The target is the addiction module toxin RelE from the Parcubacteria group.

Target sequence: MPTLEKLLFKFNKEDRKILEYLISRIASPNWQSLNIKKLKGYQDIFRLRKGKIRIIFIKIGKNIRIINIERRKENTYNL

Starting nanobody, numbered straight along the chain rather than by an antibody scheme: QVQLQESGGGLVQAGGSLRLSCAASGTSFSLLSQGWYRQAPGKEREFVATIFASGSTNYADSVKGRFTISRDNAKNTVYLQMNSLKPEDTAVYYCAVFTRDDENLGLIVPYWGQGTQVTVSS

Here is the predicted structure of the unmutated complex.
Amino acid sequence: MPTLEKLLFKFNKEDRKILEYLISRIASPNWQSLNIKKLKGYQDIFRLRKGKIRIIFIKIGKNIRIINIERRKENTYNL
Amino acid sequence: QVQLQESGGGLVQAGGSLRLSCAASGTSFSLLSQGWYRQAPGKEREFVATIFASGSTNYADSVKGRFTISRDNAKNTVYLQMNSLKPEDTAVYYCAVFTRDDENLGLIVPYWGQGTQVTVSS
């Protein structure tokens, strides 16, 4: 299972600032104004969306385990 | 374990200023971020400001331009300078430290102070 450091390694400095903010918000008791959805069929697995960024995480009591961080490509980009 | 102690709260007139401090102590830890949250009576605890290990900062919209977060790494202390205070800023202010537990696959572990009361009179 990748560590949080390895998950963040593939993002540039500006994206890491956004991710650090989002992660600290996930770990707080209030998710107001965050786009978080509990994943169907799983206990305590959640997805946060912010623009192109998606964070998959597990809530373990008050603690948070980040499972995956993804950046989606623009739909209009030429493949 | 990390222990947090807030100080600097109190009673102040609207338009006034306060400076909050949060000293962190305990065994060595991998820091992710430090921040301030607040809870007014009858409300849930809400985000105020955060400073990352990188030194970058983020603020709630309601406090931008009035509050400034900073950190003294040598003292392991974070500060919140609160200017142009409004009655709506009245709350218990909590310091938070978010750590990374490298022995547990980078599990994020939040630590909270006991809070310091800020009361802004009109």

All structures and effects on binding described here came from computation, and none was measured in an experiment.

## Variant 1: Pro110→Met

Pro110→Met, in the binder's CDR3, gave a predicted loss against the starting design, which remained the reference (the best design so far). Pro110 had rested against target Lys62. The variant could not be placed reliably on the target, so any role for proline in stiffening the loop remained a guess.

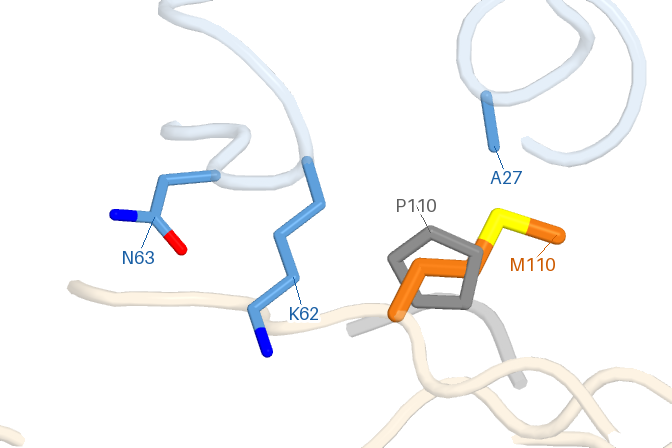
Pro110→Met near target Ala27, Lys62 and Asn63, with the old side chain gray, the new one orange and target residues blue. In every panel, a dashed line is a polar contact in that particular model; the text follows the consensus of the predictions, so the two can differ.

## Variant 2: Phe52→Trp

With Phe52→Trp in CDR2, computed binding went up sharply, and this became the reference. Phe52 had leaned on Glu20 in a target helix. Trp52 kept that contact, reached Ile23 and hydrogen-bonded to Ser24, probably because indole offers both a broader surface and an NH donor. Elsewhere, binder Thr57 gained a backbone hydrogen bond to target Lys17, while binder Asn104 lost its backbone bond to target Arg65 and binder Ile108 left target Ile66.

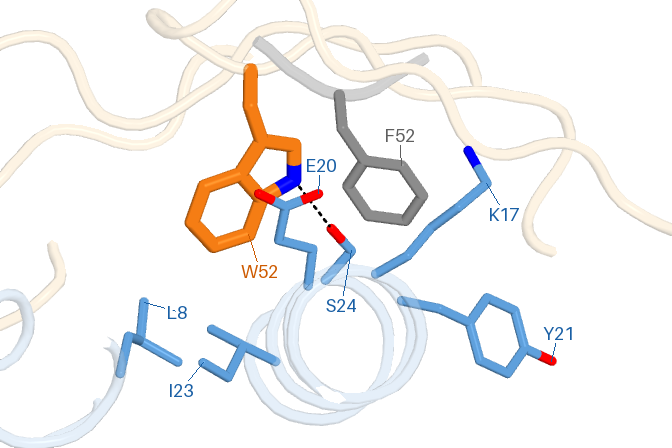
Phe52→Trp with target Glu20, Ile23 and Ser24.

## Variant 3: Asn58→Asp and Leu107→Phe

Pairing Asn58→Asp in CDR2 with Leu107→Phe in CDR3 produced a large predicted loss. Asn58 had touched target Tyr21, and Leu107 had lain against target Asn63 and Arg65. No trustworthy binding arrangement emerged, and neither replacement could be singled out as the cause.

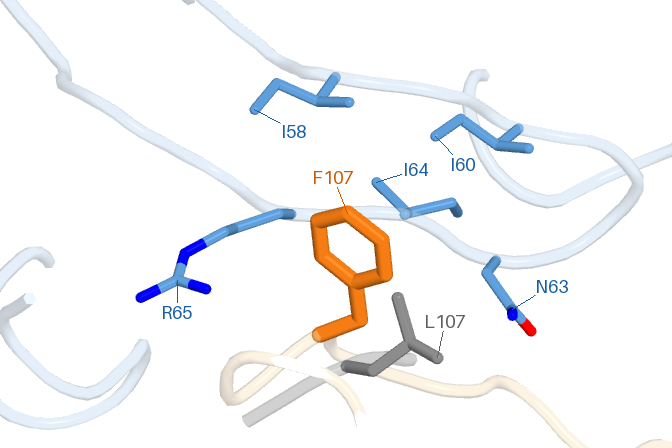
Leu107→Phe with target Ile60, Asn63 and Arg65.

## Variant 4: Phe98→Met and Leu105→Ile

The CDR3 replacements Phe98→Met and Leu105→Ile were together computed to be unfavorable. Phe98 had covered target Ser24 and Ala27, whereas Met98 contacted Ile23 instead. Leu105 had only grazed target Arg65, while Ile105 made a backbone hydrogen bond to it and reached Met1 and Pro2. Losing the flat ring may have outweighed those additions, but the replacements were not tested separately.

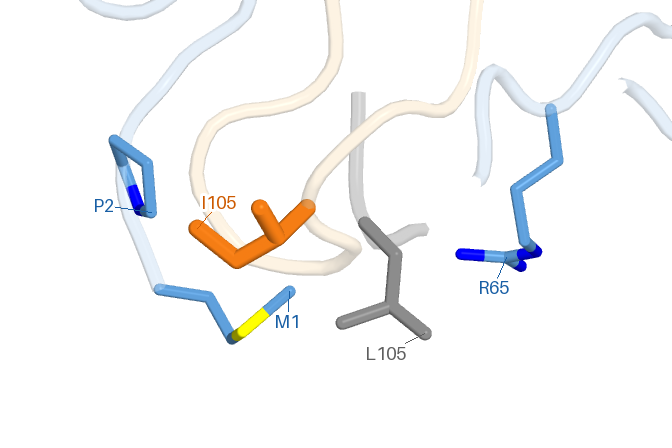
Leu105→Ile with target Met1, Pro2 and Arg65.

## Variant 5: Ser54→Asp

Ser54→Asp in CDR2 sent computed binding down steeply. The small, neutral serine had made only glancing contact with target Glu20. Aspartate put a negative charge close to that glutamate, making repulsion the likely explanation.

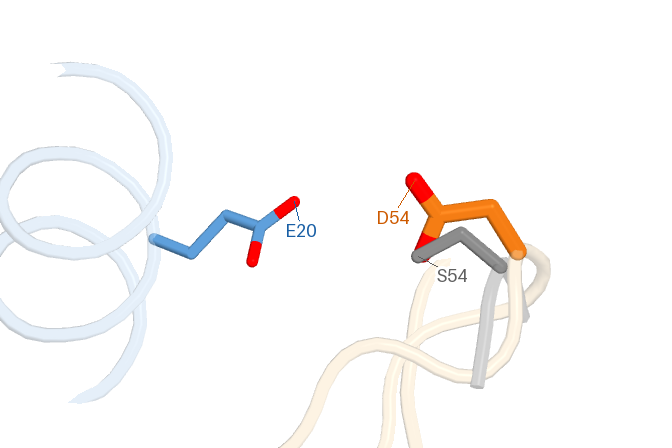
Ser54→Asp beside target Glu20.

## Variant 6: Leu107→Phe and Ile108→Val

Combining Leu107→Phe and Ile108→Val in CDR3 led to a predicted loss. Phe107 retained leucine's contacts with target Asn63 and Arg65 and added Ile60 and Ile64. Val108, like isoleucine, touched target Ile64 and paired with its backbone. The contacts did not explain the decline, though valine's shorter side chain may have buried less surface.

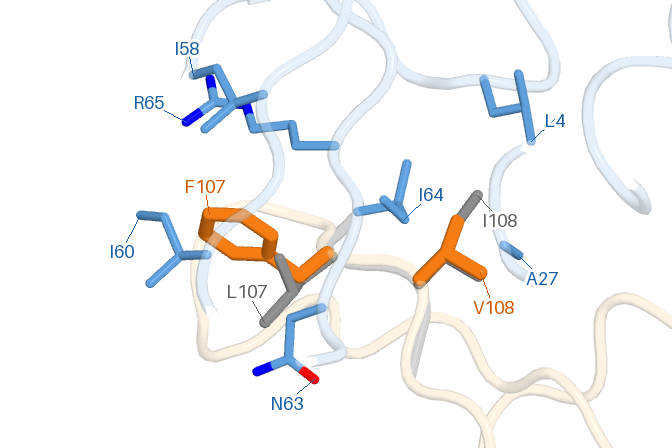
Leu107→Phe and Ile108→Val with target Ile60, Asn63, Ile64 and Arg65.

## Variant 7: Asn58→Phe

Asn58→Phe left computed binding essentially unchanged, so the reference stood. The ring extended asparagine's contact with target Tyr21 to Lys17 and Glu20, and binder Ser54 gained a hydrogen bond to Glu20. However, binder Thr57 lost its backbone bond to Lys17, and binder Leu107 left target Asn63. These changes may have cancelled out.

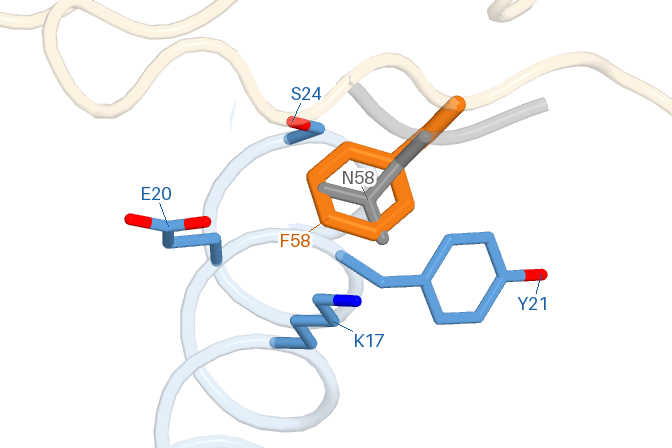
Asn58→Phe with target Lys17, Glu20 and Tyr21.

## Variant 8: Trp52→His

A large predicted loss followed Trp52→His. Tryptophan had spanned target Glu20 and Ile23 while hydrogen-bonding to Ser24, and the histidine variant had no dependable modelled placement. Histidine can also donate a hydrogen bond, so the result suggested that tryptophan's size and hydrophobic surface mattered.

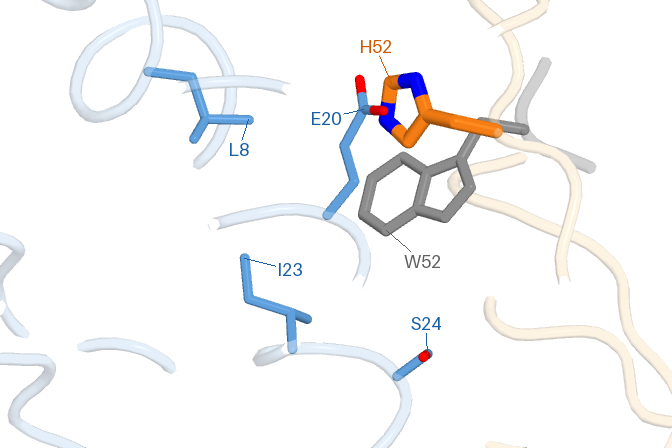
Trp52→His with target Glu20, Ile23 and Ser24.

## Variant 9: Asn104→Trp and Leu105→Gln

Asn104→Trp with Leu105→Gln, both in CDR3, was computed to be strongly unfavorable. Asn104 had hydrogen-bonded to target Arg65, which Trp104 merely brushed. Gln105 stayed as peripheral as leucine, skimming target Met1, Pro2 and Arg65, and binder Leu107 left target Asn63. Giving up a polar contact without gaining close packing plausibly contributed, though the blame could not be divided.

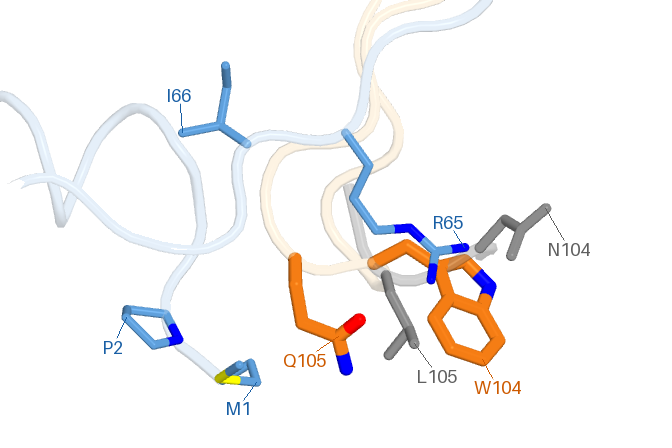
Leu105→Gln and Asn104→Trp near target Met1, Pro2 and Arg65, with the old binder laid onto the new pose.

## Variant 10: Asn58→Lys

Computed binding went down markedly with Asn58→Lys. Lysine still touched target Tyr21 but formed no salt bridge with nearby Glu20, and binder Thr57 lost its backbone bond to target Lys17. That bond had also disappeared in the neutral Phe58 variant, so it was probably not the whole explanation. A positive charge near Lys17 may have added to the cost.

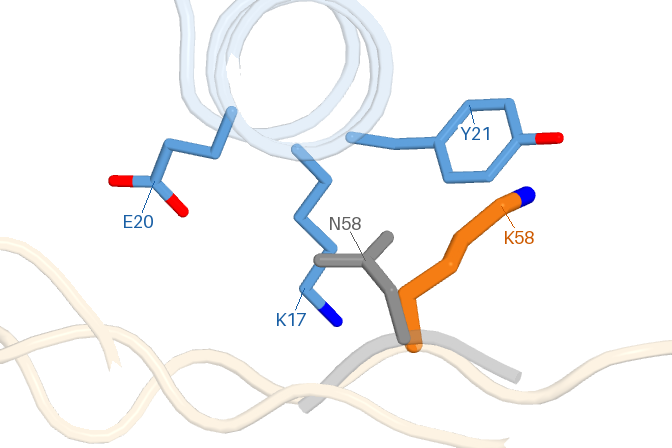
Asn58→Lys with target Lys17, Glu20 and Tyr21.

## Variant 11: Ser54→His and Asn58→Glu

The CDR2 pair Ser54→His and Asn58→Glu brought a large predicted loss. Ser54 had sat at the edge of target Glu20 and Asn58 against Tyr21, but the new complex was too uncertain to interpret. Crowding by histidine or repulsion between Glu58 and target Glu20 were both possible.

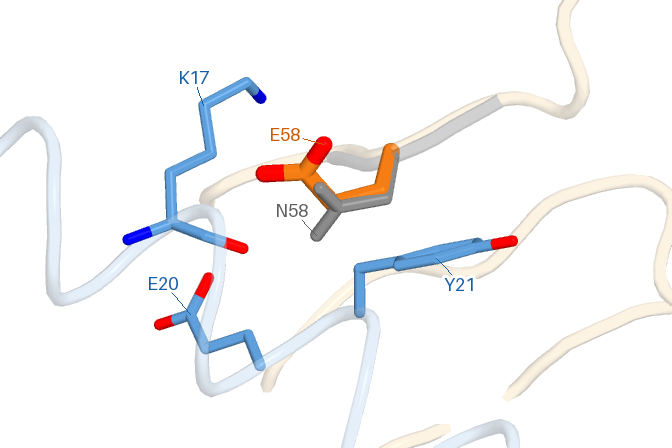
Asn58→Glu near target Lys17, Glu20 and Tyr21, with the variant laid onto the earlier design's pose.

## Variant 12: Trp52→Lys and Phe98→Trp

Together, Trp52→Lys and Phe98→Trp were computed to be highly unfavorable. The original rings had covered target Glu20, Ile23, Ser24 and Ala27, and no reliable arrangement was found for their replacements. Removing Trp52 was a reasonable suspect given the histidine result, but the bulkier Trp98 could also have contributed.

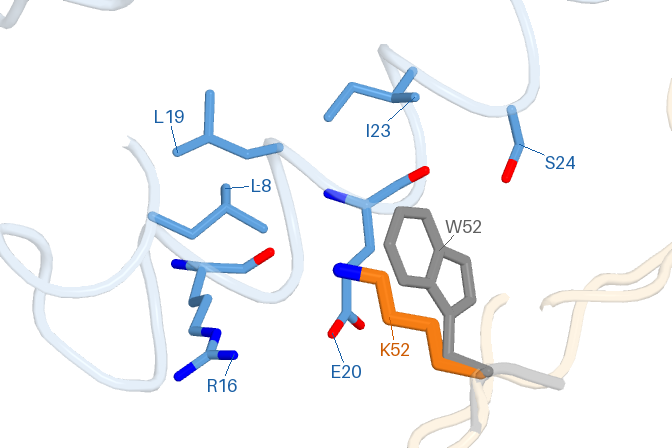
Trp52→Lys near target Glu20, Ile23 and Ser24, with the variant laid onto the earlier design's pose.

## Variant 13: Leu31→Ile

Leu31→Ile in CDR1 yielded a predicted gain and became the reference, carrying Trp52 with it. Neither side chain contacted the target consistently. Binder Asn58, in a different loop, gained a hydrogen bond to the backbone of target Lys17. Any benefit was therefore probably indirect, perhaps through the β-branched isoleucine adjusting loop shape.

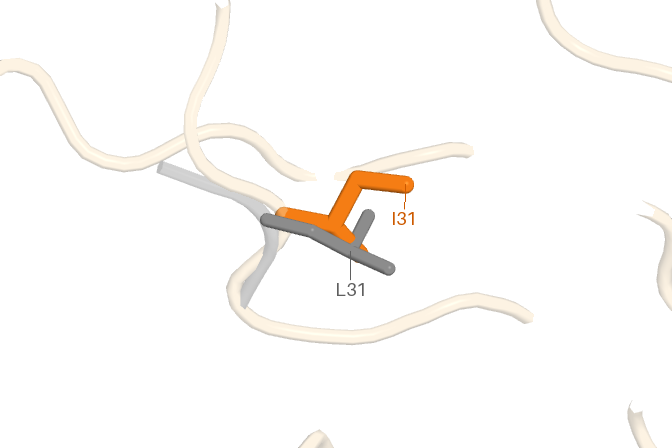
Leu31→Ile, with no target residue close enough to be drawn.

## Variant 14: Asn58→Phe

Repeated with Ile31 present, Asn58→Phe drove computed binding far down. The ring again met target Lys17, Glu20 and Tyr21, and binder Thr57 again lost its backbone bond. This time the replacement also removed Asn58's own hydrogen bond to the Lys17 backbone, which phenylalanine's side chain cannot make. That could explain why a previously neutral replacement had become costly.

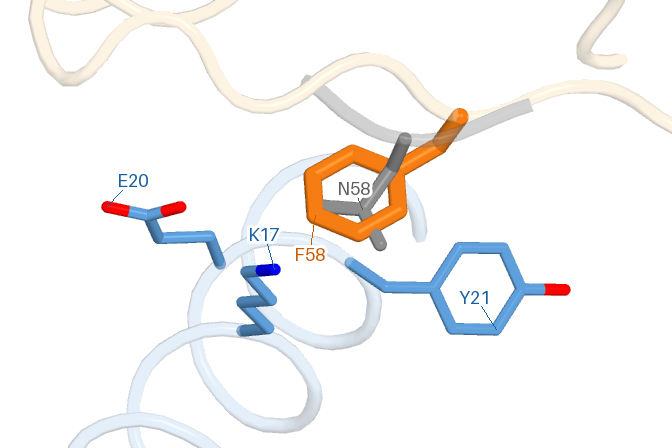
Asn58→Phe with target Lys17, Glu20 and Tyr21.

## Variant 15: Ile108→Leu

Ile108→Leu resulted in a large predicted loss. Leucine kept the side-chain contact and backbone pairing with target Ile64 and even reached Leu4. Elsewhere, binder Thr50 gained a hydrogen bond to target Ser24, but binder Leu32 left Leu4, Phe98 left Ser24, and Asn58 lost its bond to Lys17. Moving the side-chain branch point apparently disturbed the wider fit.

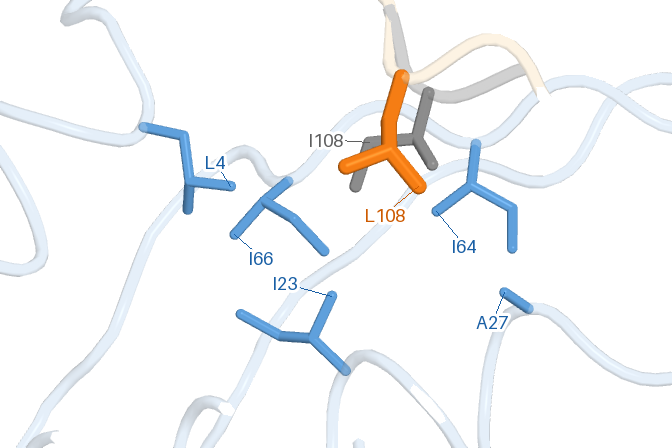
Ile108→Leu with target Leu4, Ile64 and Ile66.

## Variant 16: Arg100→Glu and Gly106→Tyr

Arg100→Glu and Gly106→Tyr in CDR3 were jointly computed to be favorable, and the variant became the reference. Arg100 had formed a salt bridge with target Glu5. Glu100 instead lay against Thr3 and Leu4 and hydrogen-bonded to the Leu4 backbone, suiting the start of a helix, where exposed NH groups welcome a carboxylate. Gly106 had lacked any steady contact, whereas Tyr106 covered target Thr3, Leu4, Leu7 and Ile66 and paired with the Ile66 backbone.

Binder Trp52 also reached target Leu8, and Ser54 reached Phe9, although the hydrogen bonds from Trp52 to Ser24 and Asn58 to Lys17 disappeared. Burying more hydrophobic surface was a plausible source of the gain, but neither replacement could be credited alone.

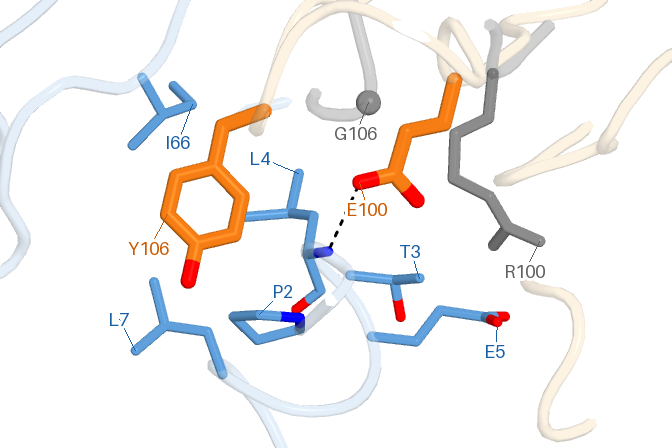
Gly106→Tyr and Arg100→Glu with target Thr3, Leu4, Glu5, Leu7 and Ile66.

## Variant 17: Pro110→Met

On the updated reference, Pro110→Met lowered computed binding. Proline had contacted target Lys62 and Asn63. Methionine traded Lys62 for Ala27 and made a backbone hydrogen bond to Asn63, but binder framework residues Glu44 and Arg45 lost their hold on target Asn30. Both tests of this replacement were consistent with proline helping to position the loop.

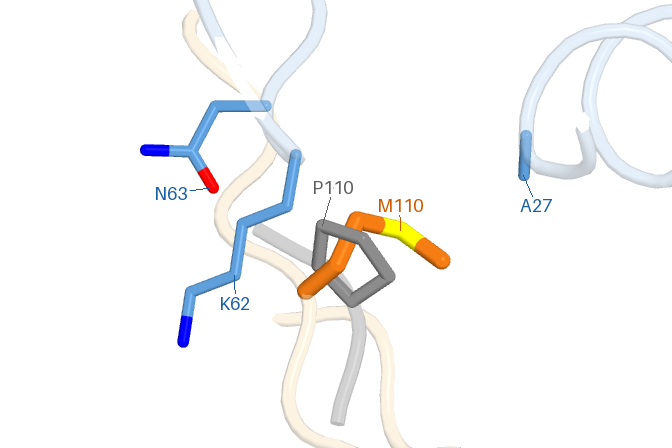
Pro110→Met with target Ala27, Lys62 and Asn63.

## Variant 18: Ile108→Phe

Ile108→Phe was computed to be very unfavorable. Backbone pairing with target Ile64 survived, but the side chain exchanged contacts with Leu4 and Ile66 for Ile23 and Ile64. As with leucine, hydrophobicity alone seemed insufficient, suggesting that this site preferred isoleucine's shape.

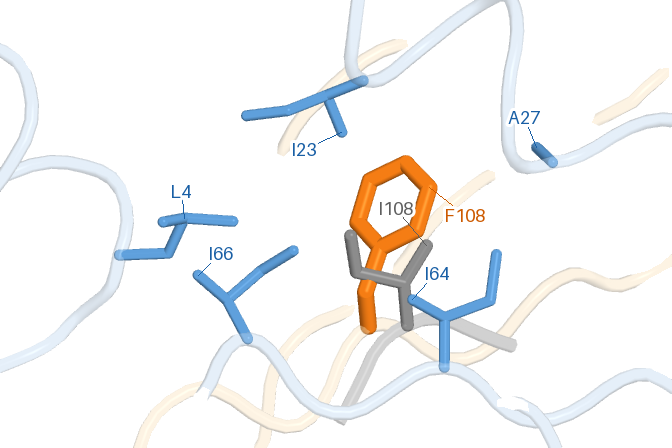
Ile108→Phe with target Leu4, Ile23, Ile64 and Ile66.

## The resulting design and the target's preferences

The best design overall was variant 16, carrying Leu31→Ile, Phe52→Trp, Arg100→Glu and Gly106→Tyr. It showed a large predicted gain over the start, with a confidently modelled interface.

Final sequence: QVQLQESGGGLVQAGGSLRLSCAASGTSFSILSQGWYRQAPGKEREFVATIWASGSTNYADSVKGRFTISRDNAKNTVYLQMNSLKPEDTAVYYCAVFTEDDENLYLIVPYWGQGTQVTVSS

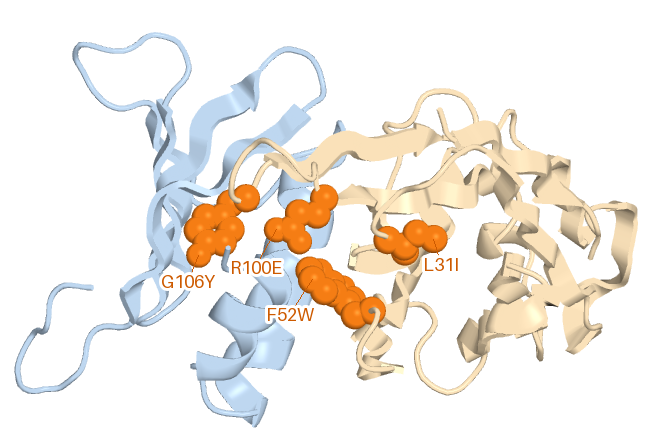
The whole final complex, with the target pale blue, the binder pale orange and side chains that differ from the start as orange spheres.

Along the target's helices, the predictions favored a large aromatic at binder position 52, with tryptophan covering Leu8, Glu20 and Ile23. They favored small, neutral polar neighbors around Glu20, which hydrogen-bonded to binder Ser56 and Asn58 in the final model. Binder Phe98 met target Ala27, while framework residues Tyr37, Arg45, Phe47 and Trp112 contacted the stretch from Tyr21 to Asn30.

Along the target's strand, the predictions favored CDR3 backbone pairing with Ile64 and Ile66, supported by β-branched Ile108 and rigid Pro110. Binder Tyr106 and Glu100, favored as a pair, supplied a ring for the Leu4, Leu7 and Ile66 patch and an acceptor for the Leu4 backbone. Ile31 appeared to help from outside the interface.

The predictions argued against a smaller ring at binder position 52, negative charge at 54, lysine or phenylalanine at 58, leucine or phenylalanine at 108, and methionine at 110. Extra local contacts were often not enough, particularly when existing contacts were lost elsewhere.